# Side-chain recognition between a nanobody and a DUF806 family protein

Target, a DUF806 family protein from Lactobacillaceae: MKISIIELIGNQLSKLFPTVPIYRENQREGFKEPSFFVEKITSKIQPGMFDIQLRKYSYQIIYFPDPQQPKTDMEIVEETLLDSFVDLIDFATIRNREFNQSEDNTLQFTFEVWIRVHKFDSTIKQQRIDIKEEY

Starting nanobody (VHH): DVQLVESGGGLVQAGGSLRLSCAASGFTLSDYNMYWGRQAPGKGREWVSGISADGSETAYASSVKGRFTISRDNAKNTLYLQMNNLKPEDTALYYCAKNNLSSGISVYWGQGTQVTVSS

Co-folded model of the target and the binder:
């Protein structure tokens, strides 16, 4: 069974921020603010030994804050994500978490998911990747 | 197969009250966070209120806070918006909405119910 990483991200966001709508891709209809937008940015593939392939996926979560209190709202959301969005629960640890507040009053959160895939098994069985020296 | 049907709109004088209902079918309401939005003529859709799946968290736009109350009855698969102390600027088509988790994260909308507040 194939697992949708964006769906996992959306489900975790919806539990942390249940009153805020979450969008992906080319959603043109809906509320502008407050909202989350989730997208995949890159896929990198490192061939490994013995039919093992390491896939590194980068994702971005963009938060469009409450227009009445955008700086305060973004600070609260950032702290919540820092404290509580440290893995994809029951799937994978996330890596290289970075936050940036733009001049357009958006909070941008980027991170990576690392997945080992066996060449002869099209079903991804995710193991948590513990790369201590990279923190 | 997913449907959201809003009802309870109408014409009301300023200062009055209305209770909107949103009947959900094709999904179990208690599994989803739900939202109310509105659209005045010639304007975009404005977020009005949101409520968590279990009802424990609610949020409101500043323009309606203290006057509107979102609630849900998961046994009846129905979402509500109690609107008190209505003002002419509350005149709009009101929609309920949910995110769709299975095809990506997007919002499903009902057809809406018209609320008109006269001076």
């Amino acid at each position: 069974m194939k697992i949708s990483i964006i769906e996992l991200i959306g489900n975790q966001l919806s539990k942390l921020f249940p009153t805020v709508p979450i969008y992906r891709e080319n959603q043109r209809e809906g509320f502008k603010e407050p909202s989350f937008f989730v997208e995949k940015i890159t896929s990198k593939i490192q061939p490994g030994m013995f039919d093992i392939q390491l896939r590194k996926y980068s994702y971005q979560i963009i938060y469009f804050p409450d227009p009445q209190q955008p700086k305060t709202d973004m600070e609260i959301v950032e702290e919540t994500l820092l404290d509580s969005f440290v893995d994809l629960i029951d799937f994978a640890t996330i890596r290289n978490r970075e936050f940036n507040q733009s001049e357009d009053n958006t909070l941008q959160f980027t991170f990576e998911v690392w997945i080992r895939v066996h060449k002869f098994d099209s079903t991804i069985k995710q193991q948590r990747i513990d790369i201590k020296e990279e923190y | 197969d997913v449907q959201l049907v809003e009802s309870g709109g109408g014409l009301v004088q300023a200062g009055g009250s209305l209770r909107l209902s949103c009947a959900a079918s094709g999904f179990t309401l208690s599994d989803y966070n739900m939202y109310w939005g509105r659209q005045a003529p010639g304007k975009g859709r404005e977020w009005v209120s949101g409520i968590s799946a279990d009802g424990s968290e609610t949020a409101y736009a500043s323009s309606v806070k203290g006057r509107f109350t979102i609630s849900r009855d998961n046994a009846k698969n129905t979402l509500y918006l109690q609107m008190n102390n209505l003002k002419p600027e509350d005149t709009a088509l009101y929609y309920c909405a949910k995110n769709n988790l299975s095809s990506g994260i997007s919002v499903y909308w009902g057809q809406g119910t018209q609320v008109t507040v006269s001076s």

The site comprised a target helix carrying Ser14 and the loops running from Pro18 to Pro34. The binder's Asn33, Tyr35 and Asn99 hydrogen-bonded to the target's backbone, while its framework residues Trp47 and Trp109 lay against target Phe31. Numbering is sequential along each chain and follows no antibody scheme.

All structures were computed, and every statement about binding is a prediction from a modelled interface, not a measurement. Each variant was compared with its parent, the best design up to that point.

## N33V, L101H and S106K

Incorporating N33V, L101H and S106K was predicted to reduce affinity sharply. In the parent's CDR1, Asn33 hydrogen-bonded to the backbone of target Ser14 and Pro18, which a valine side chain cannot do. The other two positions had only grazed the target. Losing the amide was a plausible cause, but the variant could not be placed reliably, and the starting design remained the parent.

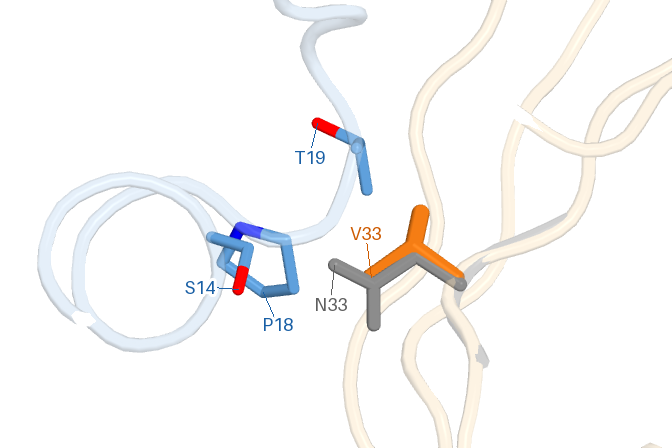
N33V laid onto the parent's pose, with the old side chain gray, the new one orange, and target Ser14, Pro18 and Thr19 blue. In every panel, a dashed line is a polar contact in that particular model; the description keeps to bonds found in a majority of the models.

## E57T and L101F

With E57T and L101F, predicted binding came out stronger than for the parent. In CDR3, Leu101 had merely brushed the target helix, whereas Phe101 rested against target Glu7, Gly10, Ile22 and Arg24. Glycine leaves a helix surface open, which may have suited a flat ring. In CDR2, Thr57 kept the contact with target Pro18 and added Thr19. Either edit could have contributed, and both were carried forward.

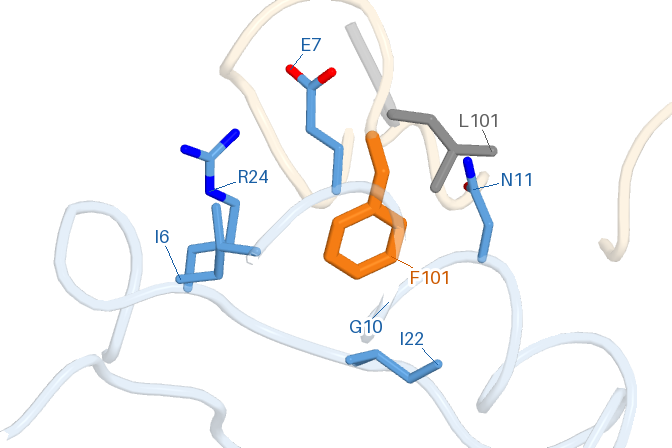
L101F with target Ile6, Glu7, Gly10, Asn11, Ile22 and Arg24.

## G104L, I105T and S106P

For binding to the target, G104L, I105T and S106P were together predicted to be detrimental. Binder Ser106 had lain against target Tyr23 and hydrogen-bonded to the backbone of Arg24. Proline, lacking a donor, only skimmed target Gln27. Binder Leu104 and Thr105 offered almost no contact in return, and the edits were dropped.

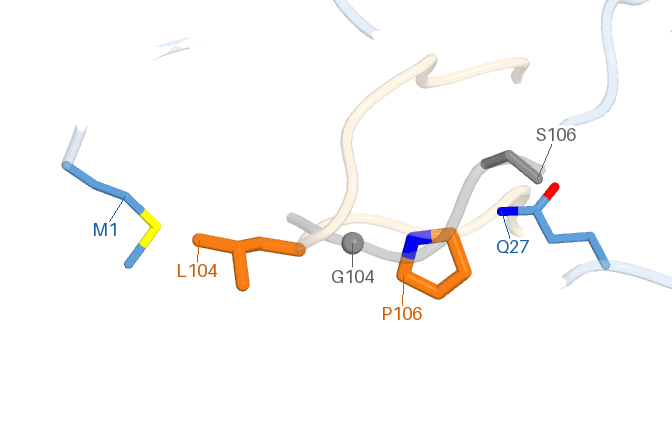
S106P and G104L with target Met1 and Gln27, the parent laid onto the new pose.

## N33D and G104A

Introducing N33D and G104A was expected to lower affinity greatly, and no dependable complex emerged. Aspartate resembles asparagine in shape but cannot donate hydrogen bonds to backbone carbonyls, so it probably fitted poorly beside target Ser14 and Pro18. Replacing binder Gly104, which made little contact, might also have restricted CDR3. The parent was retained.

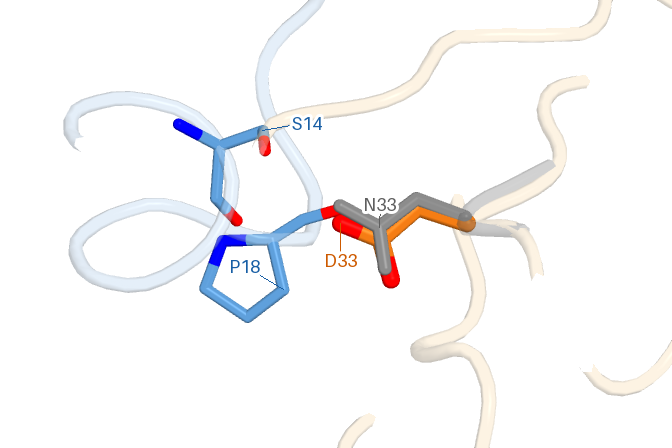
N33D laid onto the parent's pose beside target Ser14 and Pro18.

## G50L

With G50L, computed binding came out far weaker than for the parent. Binder Gly50 had just reached target Thr19, and the variant had no trustworthy placement. A leucine probably needed more room than this approach to the target loop allowed, and glycine stayed.

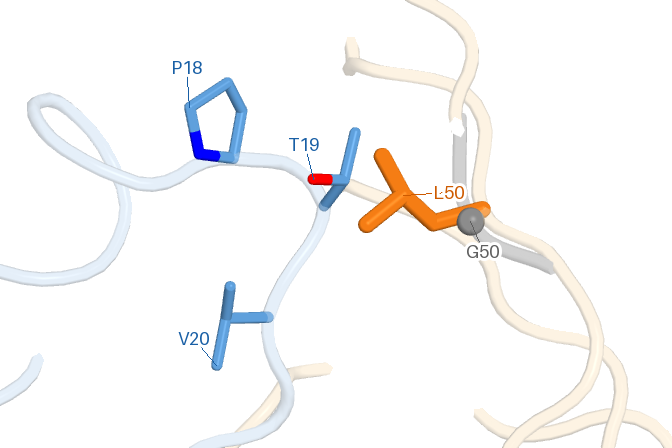
G50L laid onto the parent's pose beside target Pro18, Thr19 and Val20.

## I105P

For binding, I105P was predicted to be beneficial. Binder Ile105 had only grazed target Gln27. After the edit, the backbones of binder Pro105 and Asn100 both hydrogen-bonded to target Arg24. Binder Asn99 settled against target Ile22, and Phe101 exchanged target Arg24 for Asn11. Proline restricts the backbone and may have favored a loop shape suited to the arginine. This variant became the parent.

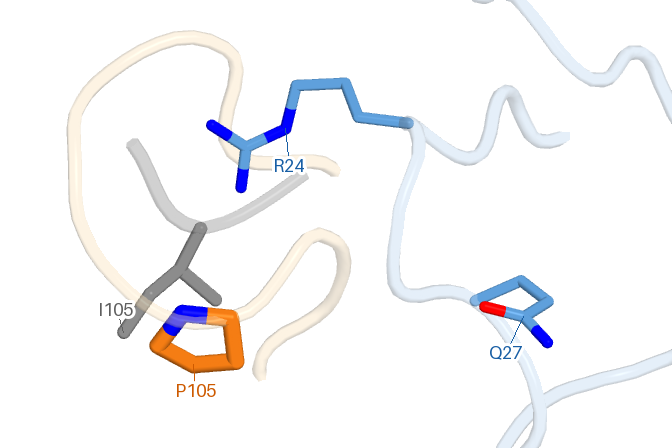
I105P with target Arg24 and Gln27.

## A97Y

Incorporating A97Y was predicted to weaken binding severely. Ala97, at the base of CDR3, had sat against target Phe31, while tyrosine made only glancing contact with target Pro21, Tyr23 and Lys32. Binder Trp47 traded target Phe31 for Lys32, and binder Trp109 lost target Gly30. The added bulk apparently disturbed the neighboring framework contacts, and alanine was kept.

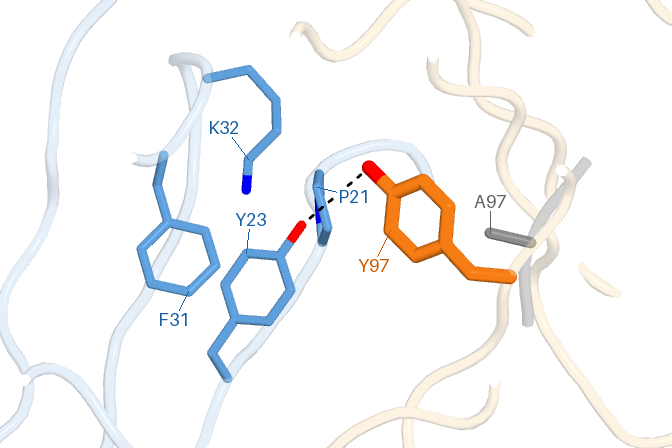
A97Y with target Pro21, Tyr23, Phe31 and Lys32.

## Y35I, F101Y and S102Y

With Y35I, F101Y and S102Y, modelled binding came out weaker than for the parent. Binder Ile35 still met target Pro21 and Phe31 but lacked tyrosine's contacts with Thr19 and Val20, including the hydrogen bond. Binder Tyr101 gained a bond to the backbone of target Ile6, and Tyr102 reached target Asn11. However, binder positions 100, 102 and 104 all lost their backbone bonds to target Arg24. The losses seemingly outweighed the gains, and the parent stood.

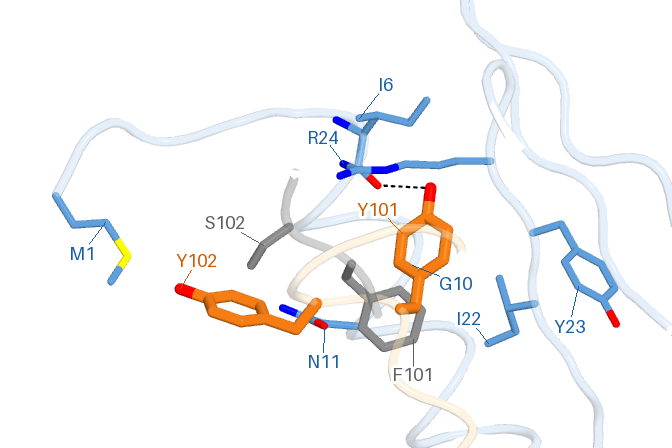
F101Y and S102Y with target Met1, Ile6, Gly10, Asn11, Ile22, Tyr23 and Arg24.

## T57W, A97W and P105Y

The combination of T57W, A97W and P105Y was computed to be highly detrimental to binding and was discarded. Large aromatics replaced compact residues facing target Pro18, Phe31 and Arg24, respectively, and no reliable complex resulted. Crowding at binder position 97 would agree with A97Y, although its share could not be separated.

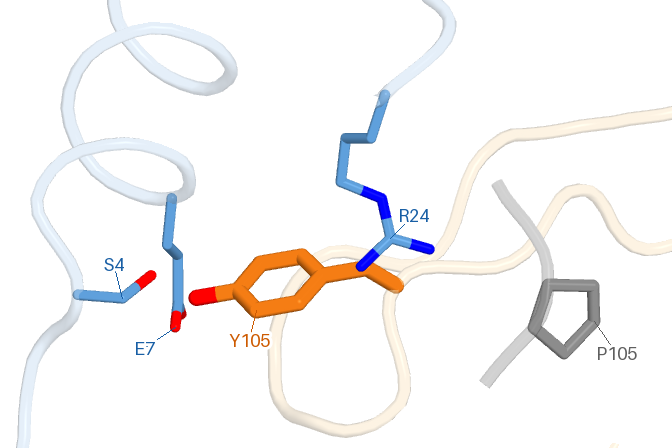
P105Y laid onto the parent's pose beside target Ser4, Glu7 and Arg24.

## S102T

Incorporating S102T left predicted affinity about unchanged. Both residues hydrogen-bonded to target Arg24 through their own backbone, so an extra side-chain methyl presumably mattered little. The parent kept serine.

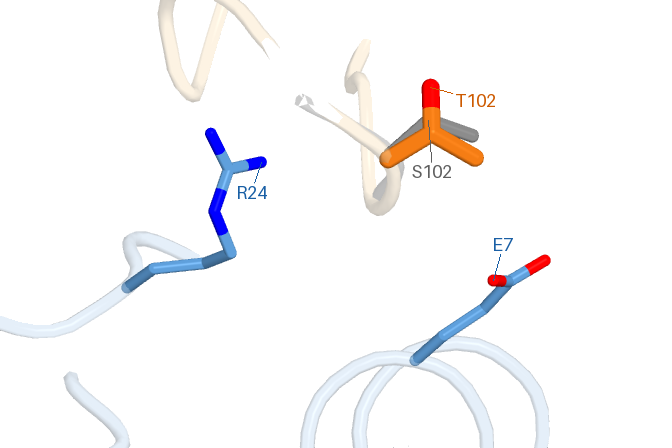
S102T with target Glu7 and Arg24.

## T57I, N100D and P105I

With T57I, N100D and P105I, predicted binding came out stronger than for the parent, and all three were carried forward. Binder Ile105 nestled among target Ile6, Gly10, Ile22, Tyr23, Arg24 and Val38, a largely nonpolar patch suited to a branched hydrocarbon. CDR3 gave up its backbone bonds to target Arg24, and the backbones of its Ser103 and Gly104 bonded to target Glu7 instead. Binder Ile57 stayed against target Pro18, while Asp100 made no lasting contact.

Isoleucine had occupied position 105 in the starting binder and scarcely reached the target. Its new role therefore suggested a rearranged loop, perhaps encouraged by Asp100, although no variant isolated that edit.

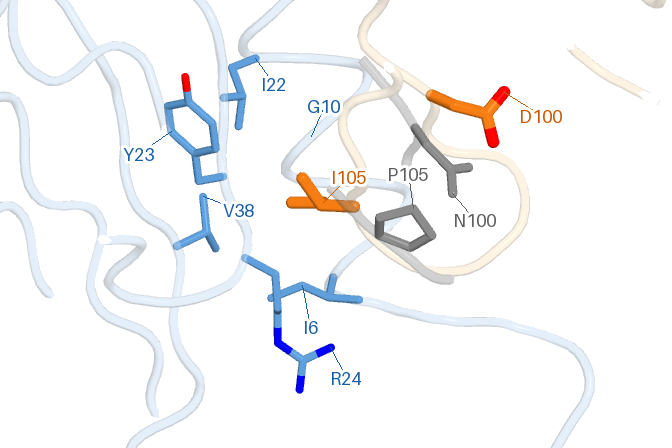
P105I and N100D with target Ile6, Gly10, Ile22, Tyr23, Arg24 and Val38, the parent laid onto the new pose.

## I51H and S52W

For binding, I51H with S52W was predicted to be strongly detrimental, and neither was kept. Binder Ser52 had rested on target Pro18, while Ile51 hardly met the target. Tryptophan may have crowded the interface, or histidine may have unsettled CDR2, but without a credible complex the cause remained open.

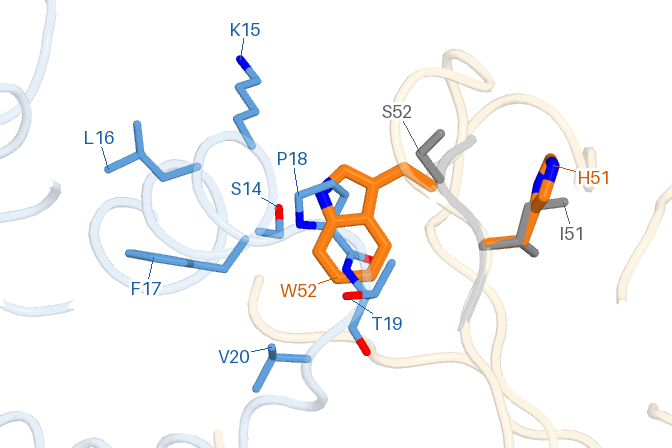
S52W and I51H laid onto the parent's pose beside target residues Ser14 through Val20.

## Y35D, F101L and G104L

Introducing Y35D, F101L and G104L was expected to cut affinity steeply, and the variant could not be positioned with confidence. It removed one ring from target Thr19, Val20 and Pro21 and another from the target helix. It also replaced the glycine whose backbone bonded to target Glu7. Any of these could have been costly, and the parent was unchanged.

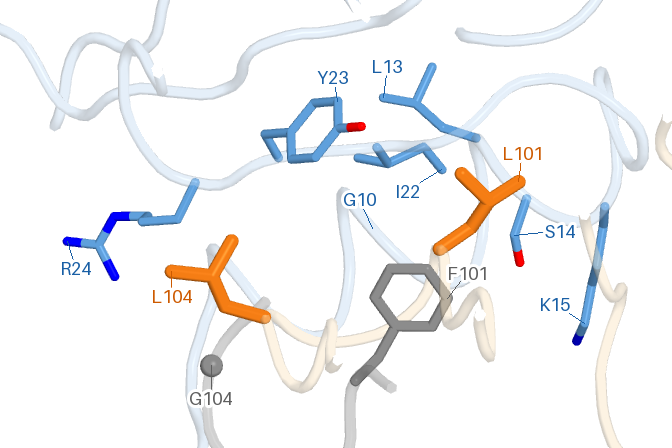
F101L and G104L laid onto the parent's pose beside target Gly10, Leu13, Ser14, Lys15, Ile22, Tyr23 and Arg24.

## I51T and F101Q

With I51T and F101Q, computed binding came out far weaker than for the parent. Binder Phe101 had covered target Gly10, Asn11, Ser14 and Ile22, but the flexible, polar glutamine found no stable contact. Hydrogen bonds from binder Tyr35, Ser62 and Asn99 also disappeared. Binder position 51 remained marginal to the interface, making the lost ring the likelier, though unproven, cause. Both edits were dropped.

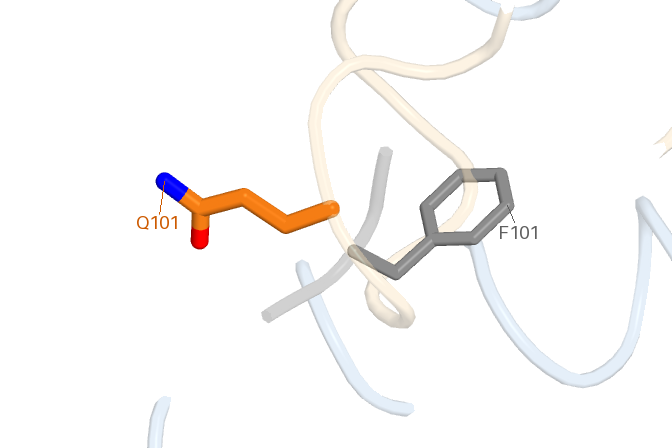
F101Q with the parent laid onto the new pose and no target residue close enough to be drawn.

## Y35N and G104N

Together, Y35N and G104N were predicted to be very detrimental to binding. Binder Asn35 only brushed target Thr19 and Pro21, apparently too short to reproduce tyrosine's packing and its bond to Val20. Binder Asn104 lacked glycine's bond to target Glu7, and framework hydrogen bonds to target Thr19 and Gln68 were lost as well. Neither edit was adopted.

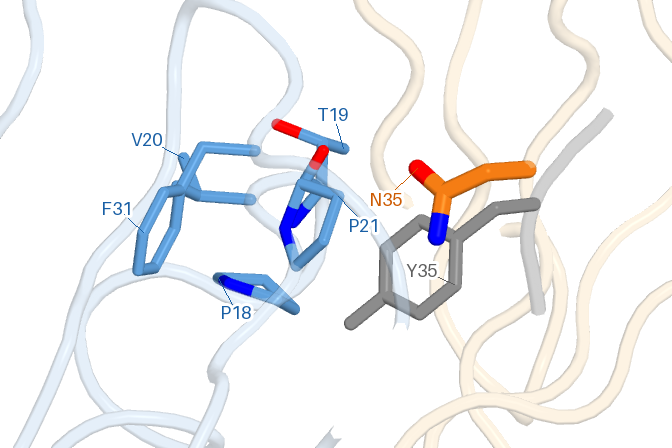
Y35N with target Pro18, Thr19, Val20, Pro21 and Phe31.

## N33H and I105S

Incorporating N33H and I105S was predicted to reduce affinity greatly, and the parent was retained. Binder His33 still hydrogen-bonded to target Ser14 and lay against Pro18, but lost the bond to that proline's backbone. Binder Ser105 left the nonpolar patch and only grazed target Arg24. Bonds to target Glu7, Val20 and Gln68 also vanished. The lost isoleucine packing was a likely contributor, though histidine could not be cleared.

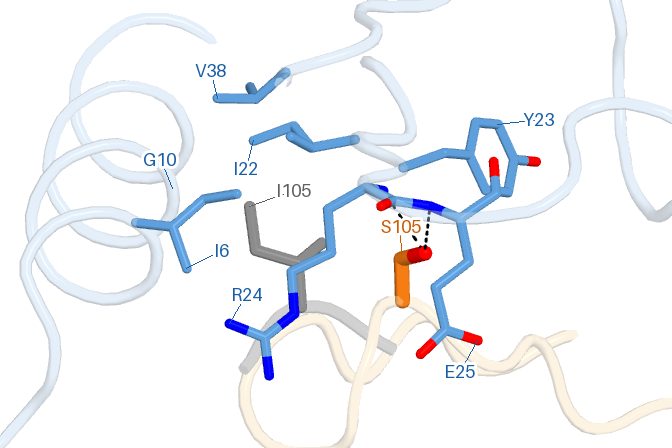
I105S with target Ile6, Gly10, Ile22, Tyr23, Arg24, Glu25 and Val38.

## The final design: E57I, N100D and L101F

The best design was the variant made by T57I, N100D and P105I: DVQLVESGGGLVQAGGSLRLSCAASGFTLSDYNMYWGRQAPGKGREWVSGISADGSITAYASSVKGRFTISRDNAKNTLYLQMNNLKPEDTALYYCAKNDFSSGISVYWGQGTQVTVSS

Its net edits from the start were E57I, N100D and L101F. It was predicted to bind far better than the starting nanobody, with a confidently modelled interface.

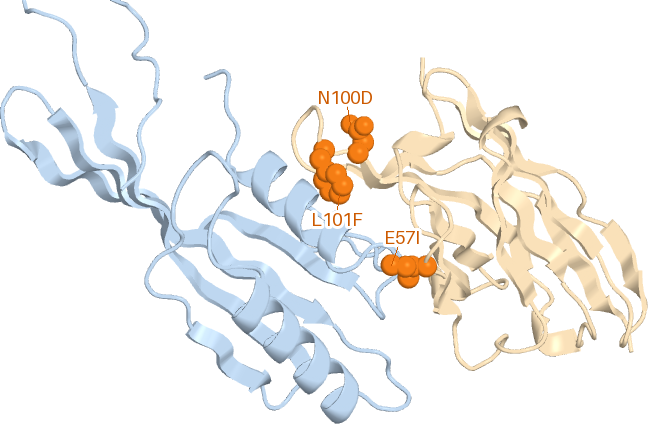
The final complex, with the target pale blue, the binder pale orange and the side chains that differ from the start as orange spheres.

## What this target wants from a binder

Along the target loops, the predictions favored hydrogen bonds to the backbone from binder Asn33, Tyr35 and Asn99, with the tyrosine ring adding broad contact. Framework Arg45, Trp47 and Trp109 surrounded target Phe31, although these were never varied.

Toward the target helix, they favored an aromatic ring at binder position 101 and a branched nonpolar side chain at 105, provided CDR3 could deliver it to the patch around target Ile6, Ile22 and Val38. That arrangement appeared with binder Ile57 and Asp100, and with Ser103 and Gly104 offering their backbones to target Glu7.

The predictions disfavored bulk in place of binder Gly50 or Ala97, each shown by a single edit. Every variant that replaced binder Asn33, Tyr35, Ile51 or Gly104, or removed Phe101, also fared worse, though always alongside other edits. On this evidence, the predictions favored keeping those residues and keeping positions 50 and 97 small.